The target was a Rieske domain-containing protein from Thioflexithrix psekupsensis.

Target sequence: MTQLDTDWLPLAELYQIPEQGCLFILVNDDLLLVGREGENVHCFEAKCPHLGYSLELGQVNGDSITCPFHKYRFSLKDGHCRNAICDNLTRYEVKIENQHAFVKFNR

Starting binder sequence: VVKLSKREERNLIKRINENHESFVKEEGRMPTKKEARKIRRKIVKIYELPLGRLSRRLLRKVRRSQRRLLRKMKRNPKKYFKNQ

This is the structural model for those sequences.
Amino acid sequence: MTQLDTDWLPLAELYQIPEQGCLFILVNDDLLLVGREGENVHCFEAKCPHLGYSLELGQVNGDSITCPFHKYRFSLKDGHCRNAICDNLTRYEVKIENQHAFVKFNR
Amino acid sequence: VVKLSKREERNLIKRINENHESFVKEEGRMPTKKEARKIRRKIVKIYELPLGRLSRRLLRKVRRSQRRLLRKMKRNPKKYFKNQ
């Protein structure tokens, strides 16, 4: 691959992405959460959907992250809220090429 | 030590400020000294993870910006609490 599509931005190499917990990555000044289950990479906006607060201060426990203000807990695998009725984390499309993850970013 | 671009420096400061503003808005109070330091340190670590250690000069700039914001919020409760 000599050039990425203009919509795909580099995210991380697979070995950098933990299978337990997550990696926070800045892409074009937006903070993303990245987790992995084997070869499957999951990428979300690091923003709690309840009131839009950033998740930088969230508690990461295994495969979940808990918003620090209202304690909504989200799966790092599918972005779903586990402990309340709440919107899911905003999910981004990811592709894997040559052991490197790329995110489709449309801003 | 790693030097950030001007844009990256602005983004770092912006994130620190936004997290303190969110804290005040949701908690209805100023962060304690310990809480404010914790917020700053967590966000600085996000930048240091891929880039390496940030310079002392930049960290001083970040701390000064944080202090200015905390003073500003303390003086202007109507602007920063949900009643505005």

All structures and binding effects here are model predictions, and experiments might show otherwise.

## Mutant 1: position 42

Changing K to H at position 42 of the binder was predicted to be deleterious. K42, in the second helix, had rested against target L57 and hydrogen-bonded to its backbone. The mutant could not be placed reliably, perhaps because the shorter, stiffer histidine lacked that reach.

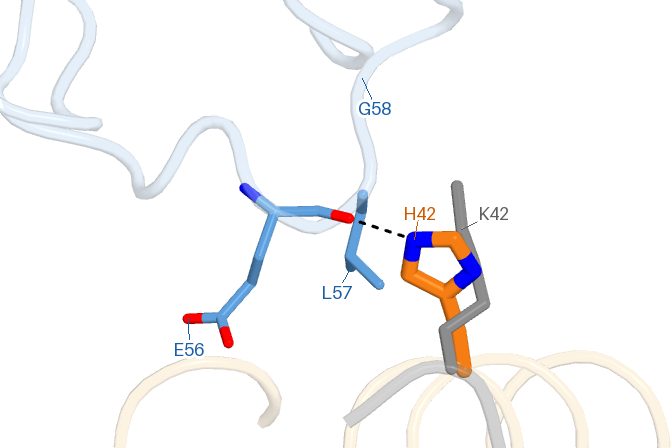
K to H at position 42 near target E56, L57 and G58, with the old side chain gray, the new one orange and target residues blue. Throughout, dashed lines are the polar contacts of just the one model drawn; only those that persist from model to model count as bonds in the text.

## Mutant 2: position 49

Replacing L with W at position 49 was expected to enhance affinity greatly. In the second helix, the leucine had only grazed target L23, whereas tryptophan lay against target A12, Q16, L23 and I25. Binder I46 also gained contact with target L26. The broad indole probably covered a largely nonpolar patch that leucine had left exposed. This mutant became the parent sequence.

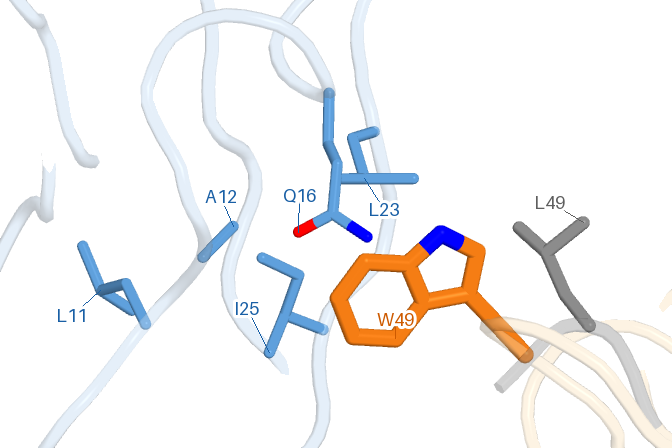
L to W at position 49, with target L11, A12, Q16, L23 and I25.

## Mutant 3: position 47

With Y changed to M at position 47, the binder was predicted to bind far worse. Both side chains touched target L26, but binder I46 lost its contacts with target L26 and L31, and binder N11 its hydrogen bond to target D29. A rigid ring may have supported the surrounding interface better than a flexible chain.

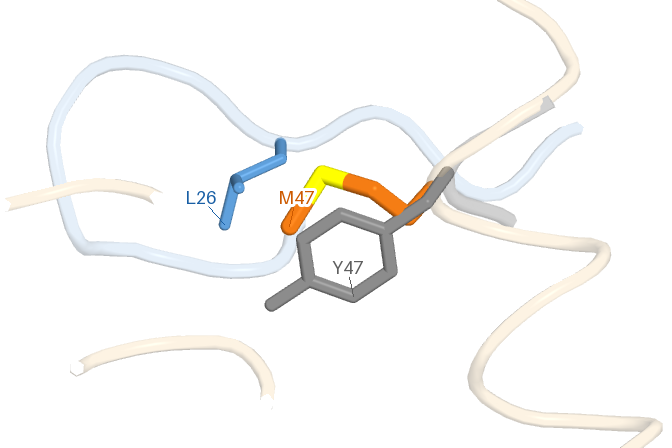
Y to M at position 47, beside target L26.

## Mutant 4: position 7

Substituting R with F at position 7 gave what was expected to be a weaker binder. R7, in the first helix, had formed a salt bridge with target D29. Phenylalanine still touched that aspartate but offered no charge to pair with it, the likely cost.

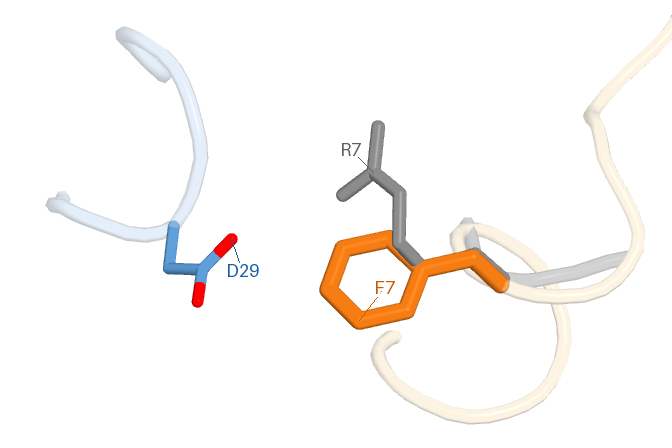
R to F at position 7, beside target D29.

## Mutant 5: position 15

The mutation of R to E at position 15 made the binder much less likely to bind, by the model. R15, also in the first helix, had donated a hydrogen bond to the backbone of target D29. No dependable complex emerged for glutamate, which could not donate that bond and may have been repelled by target D29 and E56.

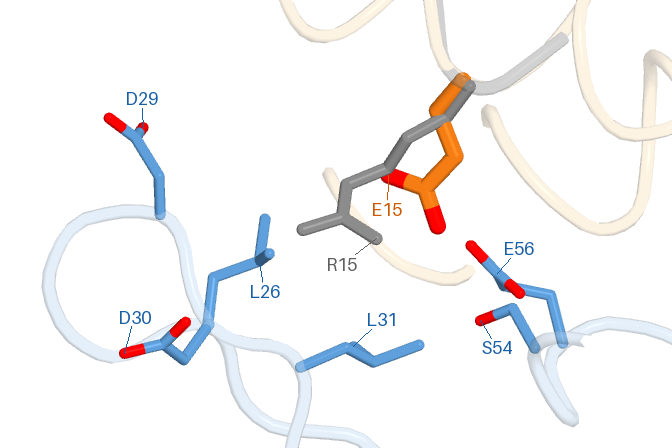
R to E at position 15, overlaid on the parent pose, with target D29 and E56.

## Mutant 6: position 15

Changing R to I at position 15 was predicted to be strongly deleterious, and the binding mode was again uncertain. Since isoleucine was uncharged, repulsion could not account for both results. More probably, the site needed arginine's long, positive, hydrogen-bonding side chain.

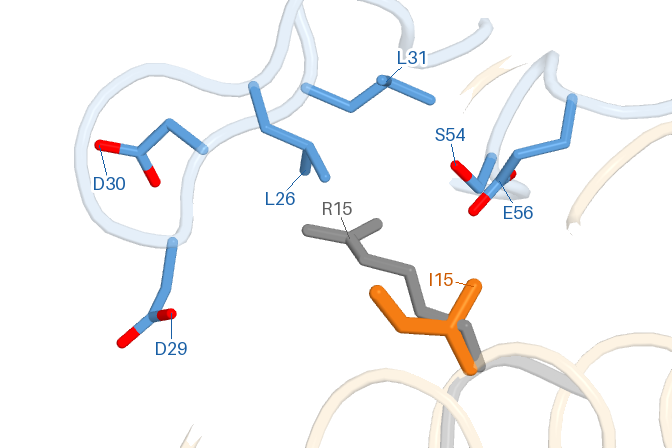
R to I at position 15, overlaid on the parent pose, with target D29, L31 and E56.

## Mutant 7: position 46

Trimming I to A at position 46 was expected to reduce affinity sharply. From the second helix, I46 had nestled among target F24, L26, L31 and E56. The mutant had no convincing placement, plausibly because a lone methyl group left this mostly hydrophobic site unfilled.

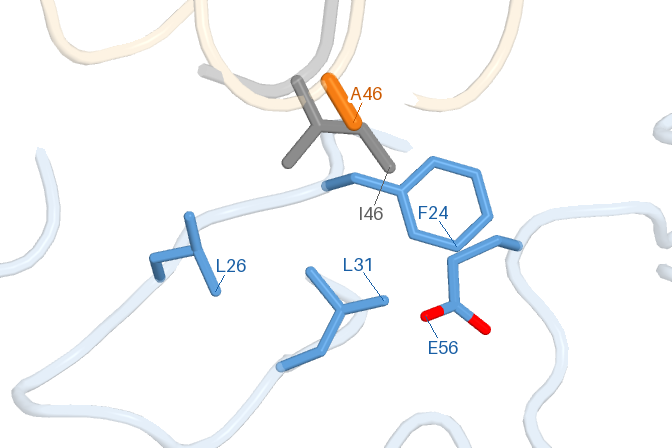
I to A at position 46, overlaid on the parent pose, with target F24, L26, L31 and E56.

## Mutant 8: position 19

A mutant with N changed to E at position 19 was predicted to bind much worse. N19, in the first helix, had leaned on target L57. The model could not dock the mutant with confidence, and a negative charge near that leucine and target E56 was a possible cause.

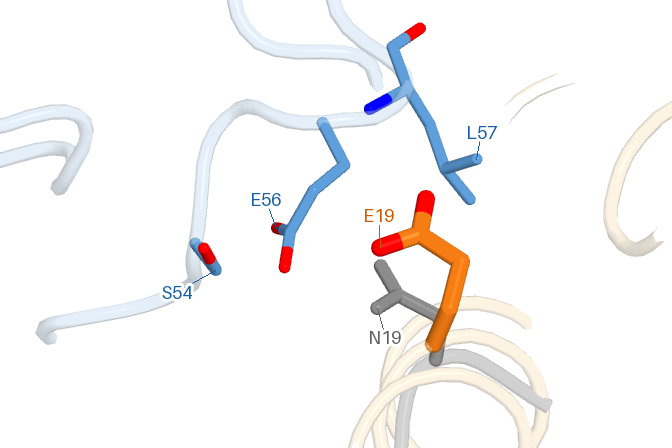
N to E at position 19, overlaid on the parent pose, with target S54, E56 and L57.

## Mutant 9: positions 7, 11 and 47

Together, R to K at position 7, N to K at position 11 and Y to W at position 47 were expected to make a far weaker binder. In the parent sequence, R7 and N11 had held target D29 through a salt bridge and a hydrogen bond, while Y47 touched target L26. Although lysine could in principle pair with aspartate, no reliable complex was found, and the three effects could not be separated.

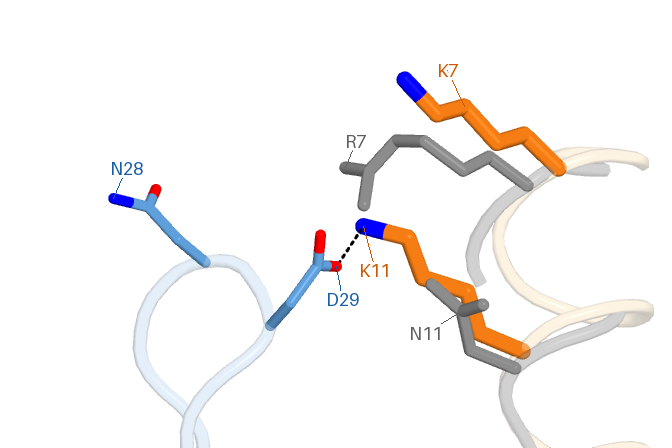
R to K at position 7 and N to K at position 11, with target N28 and D29.

## Mutant 10: position 46

Exchanging I for N at position 46 was predicted to be highly deleterious. Asparagine kept contact with target L31 and hydrogen-bonded to target E56, but gave up target F24 and L26. Binder N11 and R15 also lost their hydrogen bonds to target D29. One new polar bond apparently could not replace a good hydrophobic fit.

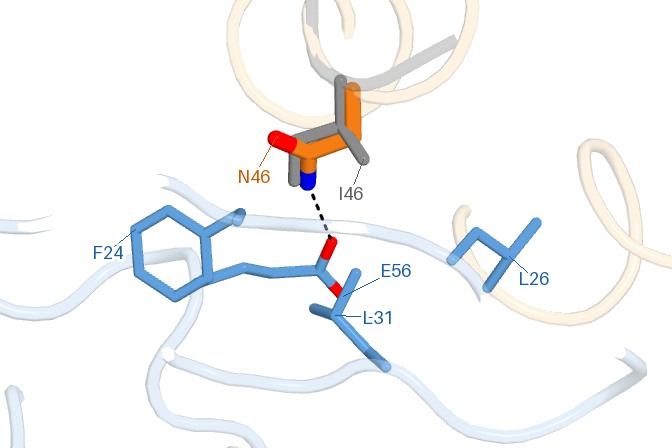
I to N at position 46, with target F24, L26, L31 and E56.

## Mutant 11: position 47

After Y was changed to F at position 47, the binder was more likely to bind, by the model. The ring stayed against target L26. Binder R15 gained a hydrogen bond to target S54, while binder N11 traded its hydrogen bond with target D29 for simple contact. Removing the hydroxyl may have suited the nonpolar leucine while preserving the ring that methionine lacked. The mutation was carried forward.

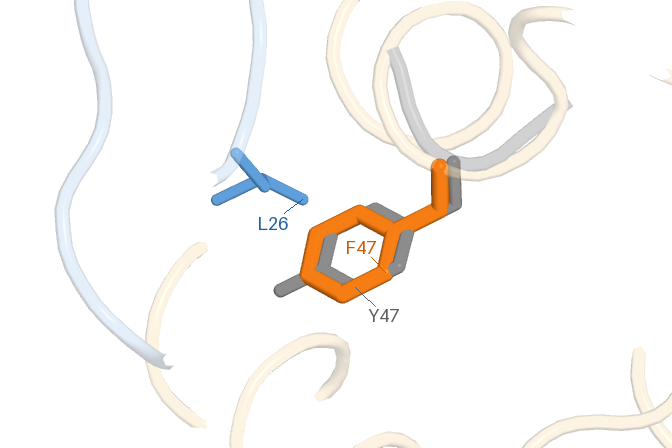
Y to F at position 47, beside target L26.

## Mutant 12: positions 15, 23 and 46

Combining R to N at position 15, F to M at position 23 and I to R at position 46 was expected to reduce affinity greatly. Binder R15 had bonded to target D29, S54 and E56, binder F23 had touched target F69, and binder I46 had filled its hydrophobic site. The mutant's placement was unresolved. Earlier substitutions made positions 15 and 46 suspects, but no single mutation could be blamed.

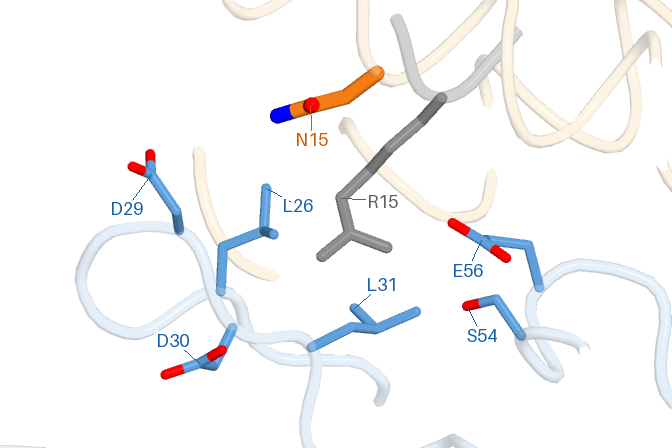
R to N at position 15, overlaid on the parent pose, with target D29, S54 and E56.

## Mutant 13: position 47

Turning F to K at position 47 gave a mutant predicted to bind far worse. The ring that had met target L26 was gone, and no trustworthy complex was obtained. A flexible, charged chain was presumably a poor partner for leucine.

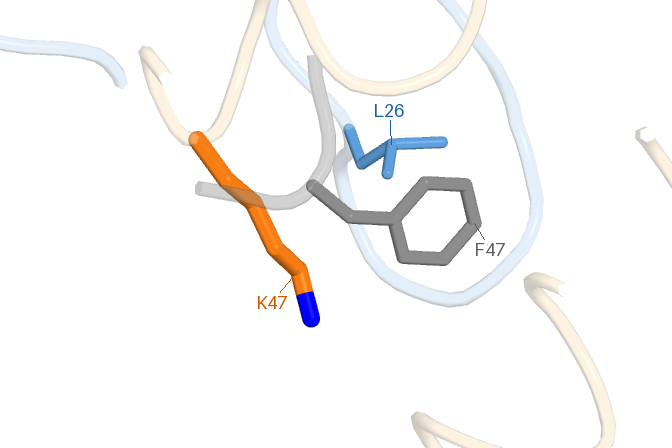
F to K at position 47, overlaid on the parent pose, with target L26.

## Mutant 14: position 50

The change of P to N at position 50 was predicted to be beneficial. In the second helix, proline had merely brushed target Q16. Asparagine hydrogen-bonded to the backbone of target F24 and L26 and pressed against target I25 and L26. Its amide, both donor and acceptor, suited the exposed backbone of a strand. This apparently outweighed the contacts lost by binder I46 with target L26 and L31, and by binder W49 with target A12. The mutant became the parent sequence.

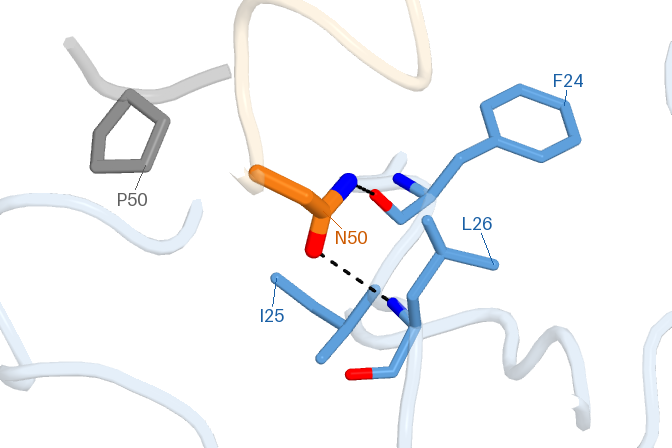
P to N at position 50, with the old binder overlaid on the new pose, beside target F24, I25 and L26.

## Mutant 15: position 46

Enlarging I to W at position 46 left the binder far less likely to bind, by the model. Isoleucine had still touched target F24 and E56, whereas the mutant found no well-defined fit. Alongside alanine and asparagine, tryptophan suggested a site selective for size as well as hydrophobicity.

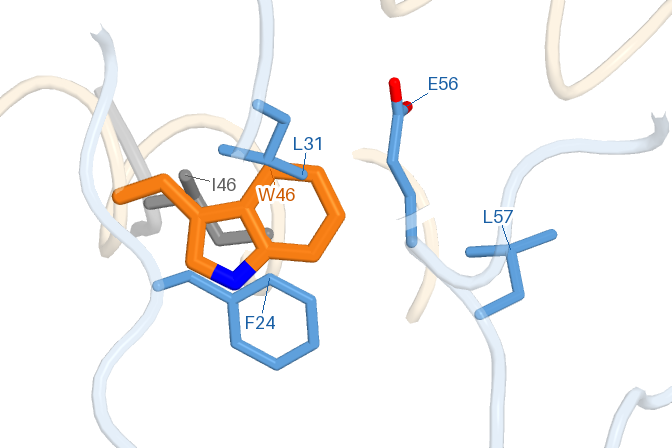
I to W at position 46, with target F24, L31, E56 and L57.

## Mutant 16: positions 25, 44 and 51

Jointly, K to W at position 25, V to I at position 44 and L to Y at position 51 were expected to enhance affinity. Binder residue 25 only skimmed target Y53 before and after, and binder residue 44 made no lasting contact. Binder Y51 settled against target L26, which leucine had scarcely reached. That contact was a plausible explanation, though it was not tested alone. All three mutations were kept.

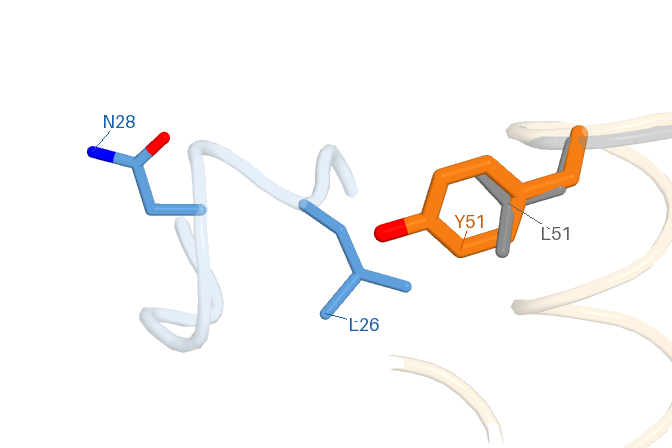
L to Y at position 51, with target L26 and N28.

## Mutant 17: positions 25, 26 and 47

A mutant carrying W to Y at position 25, E to S at position 26 and F to M at position 47 was expected to be a much weaker binder. Binder E26, in the first helix, had hydrogen-bonded to target Y53 and H70 and touched target F69. Serine reached only F69, bonding to its backbone. Binder Y25 remained peripheral and binder M47 still met target L26, but binder R15, I43 and W49 each lost a contact. Losing either the glutamate or the ring at position 47 could have contributed.

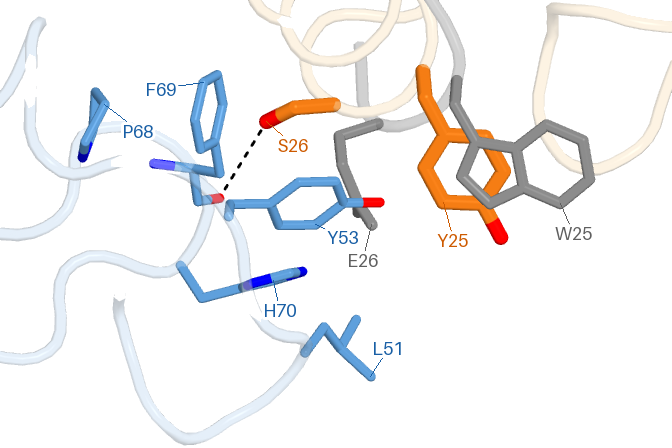
W to Y at position 25 and E to S at position 26, with target Y53, F69 and H70.

## Mutant 18: positions 11, 43 and 51

The combination of N to D at position 11, I to S at position 43 and Y to F at position 51 was predicted to be strongly deleterious. Binder D11 put a negative charge beside target D29, binder S43 replaced packing against target E56 with hydrogen bonds, and binder F51 hardly reached target L26. Binder K42 and I46 gained contacts, while R7 and R15 each lost one. Repulsion was a reasonable suspect, but the mutations were not isolated.

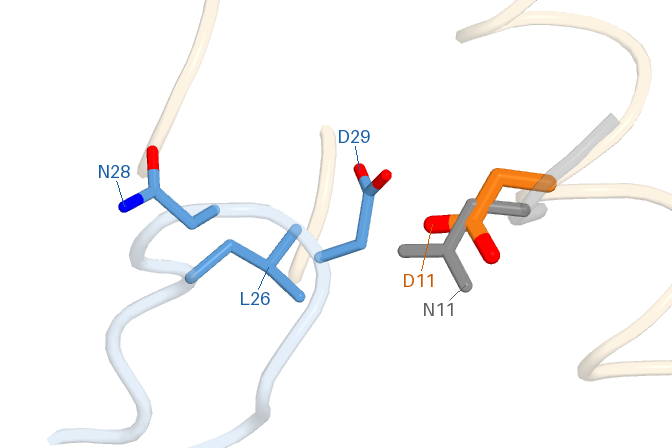
N to D at position 11, with target L26, N28 and D29.

## The resulting binder

Mutant 16 was the best design overall and was predicted to bind far better than the starting binder, with a confidently modelled interface. It carried W25, I44, F47, W49, N50 and Y51.

Final binder sequence: VVKLSKREERNLIKRINENHESFVWEEGRMPTKKEARKIRRKIIKIFEWNYGRLSRRLLRKVRRSQRRLLRKMKRNPKKYFKNQ

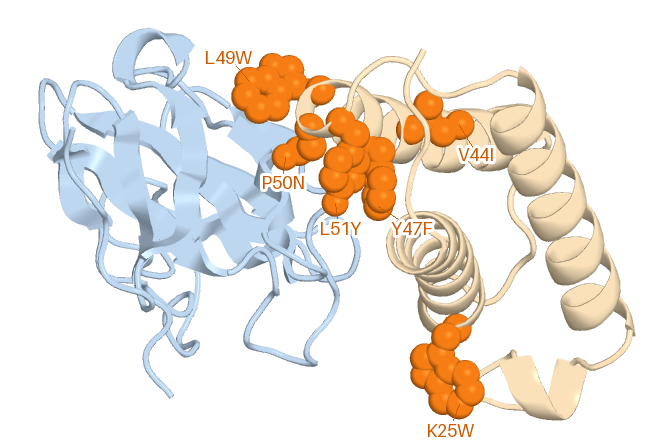
The final complex, with the target pale blue, the binder pale orange and side chains that differ from the start as orange spheres.

The predictions favored a close fit along the target strand from L23 to L26: a medium-sized hydrophobic isoleucine at binder position 46, phenylalanine at 47, a broad tryptophan at 49 and a backbone-bonding asparagine at 50. Tyrosine at 51 had support only in combination.

On the polar side, they favored arginines at binder positions 7 and 15 facing the acidic region around target D29 and E56, with N19 and K42 beside target L57. Binder E26, bridging target Y53 and H70, seemed worth keeping, though it was never changed alone. The predictions argued against negative charges near the target's acidic residues, against small, polar or oversized side chains at binder position 46, and against flexible chains in place of the ring at 47.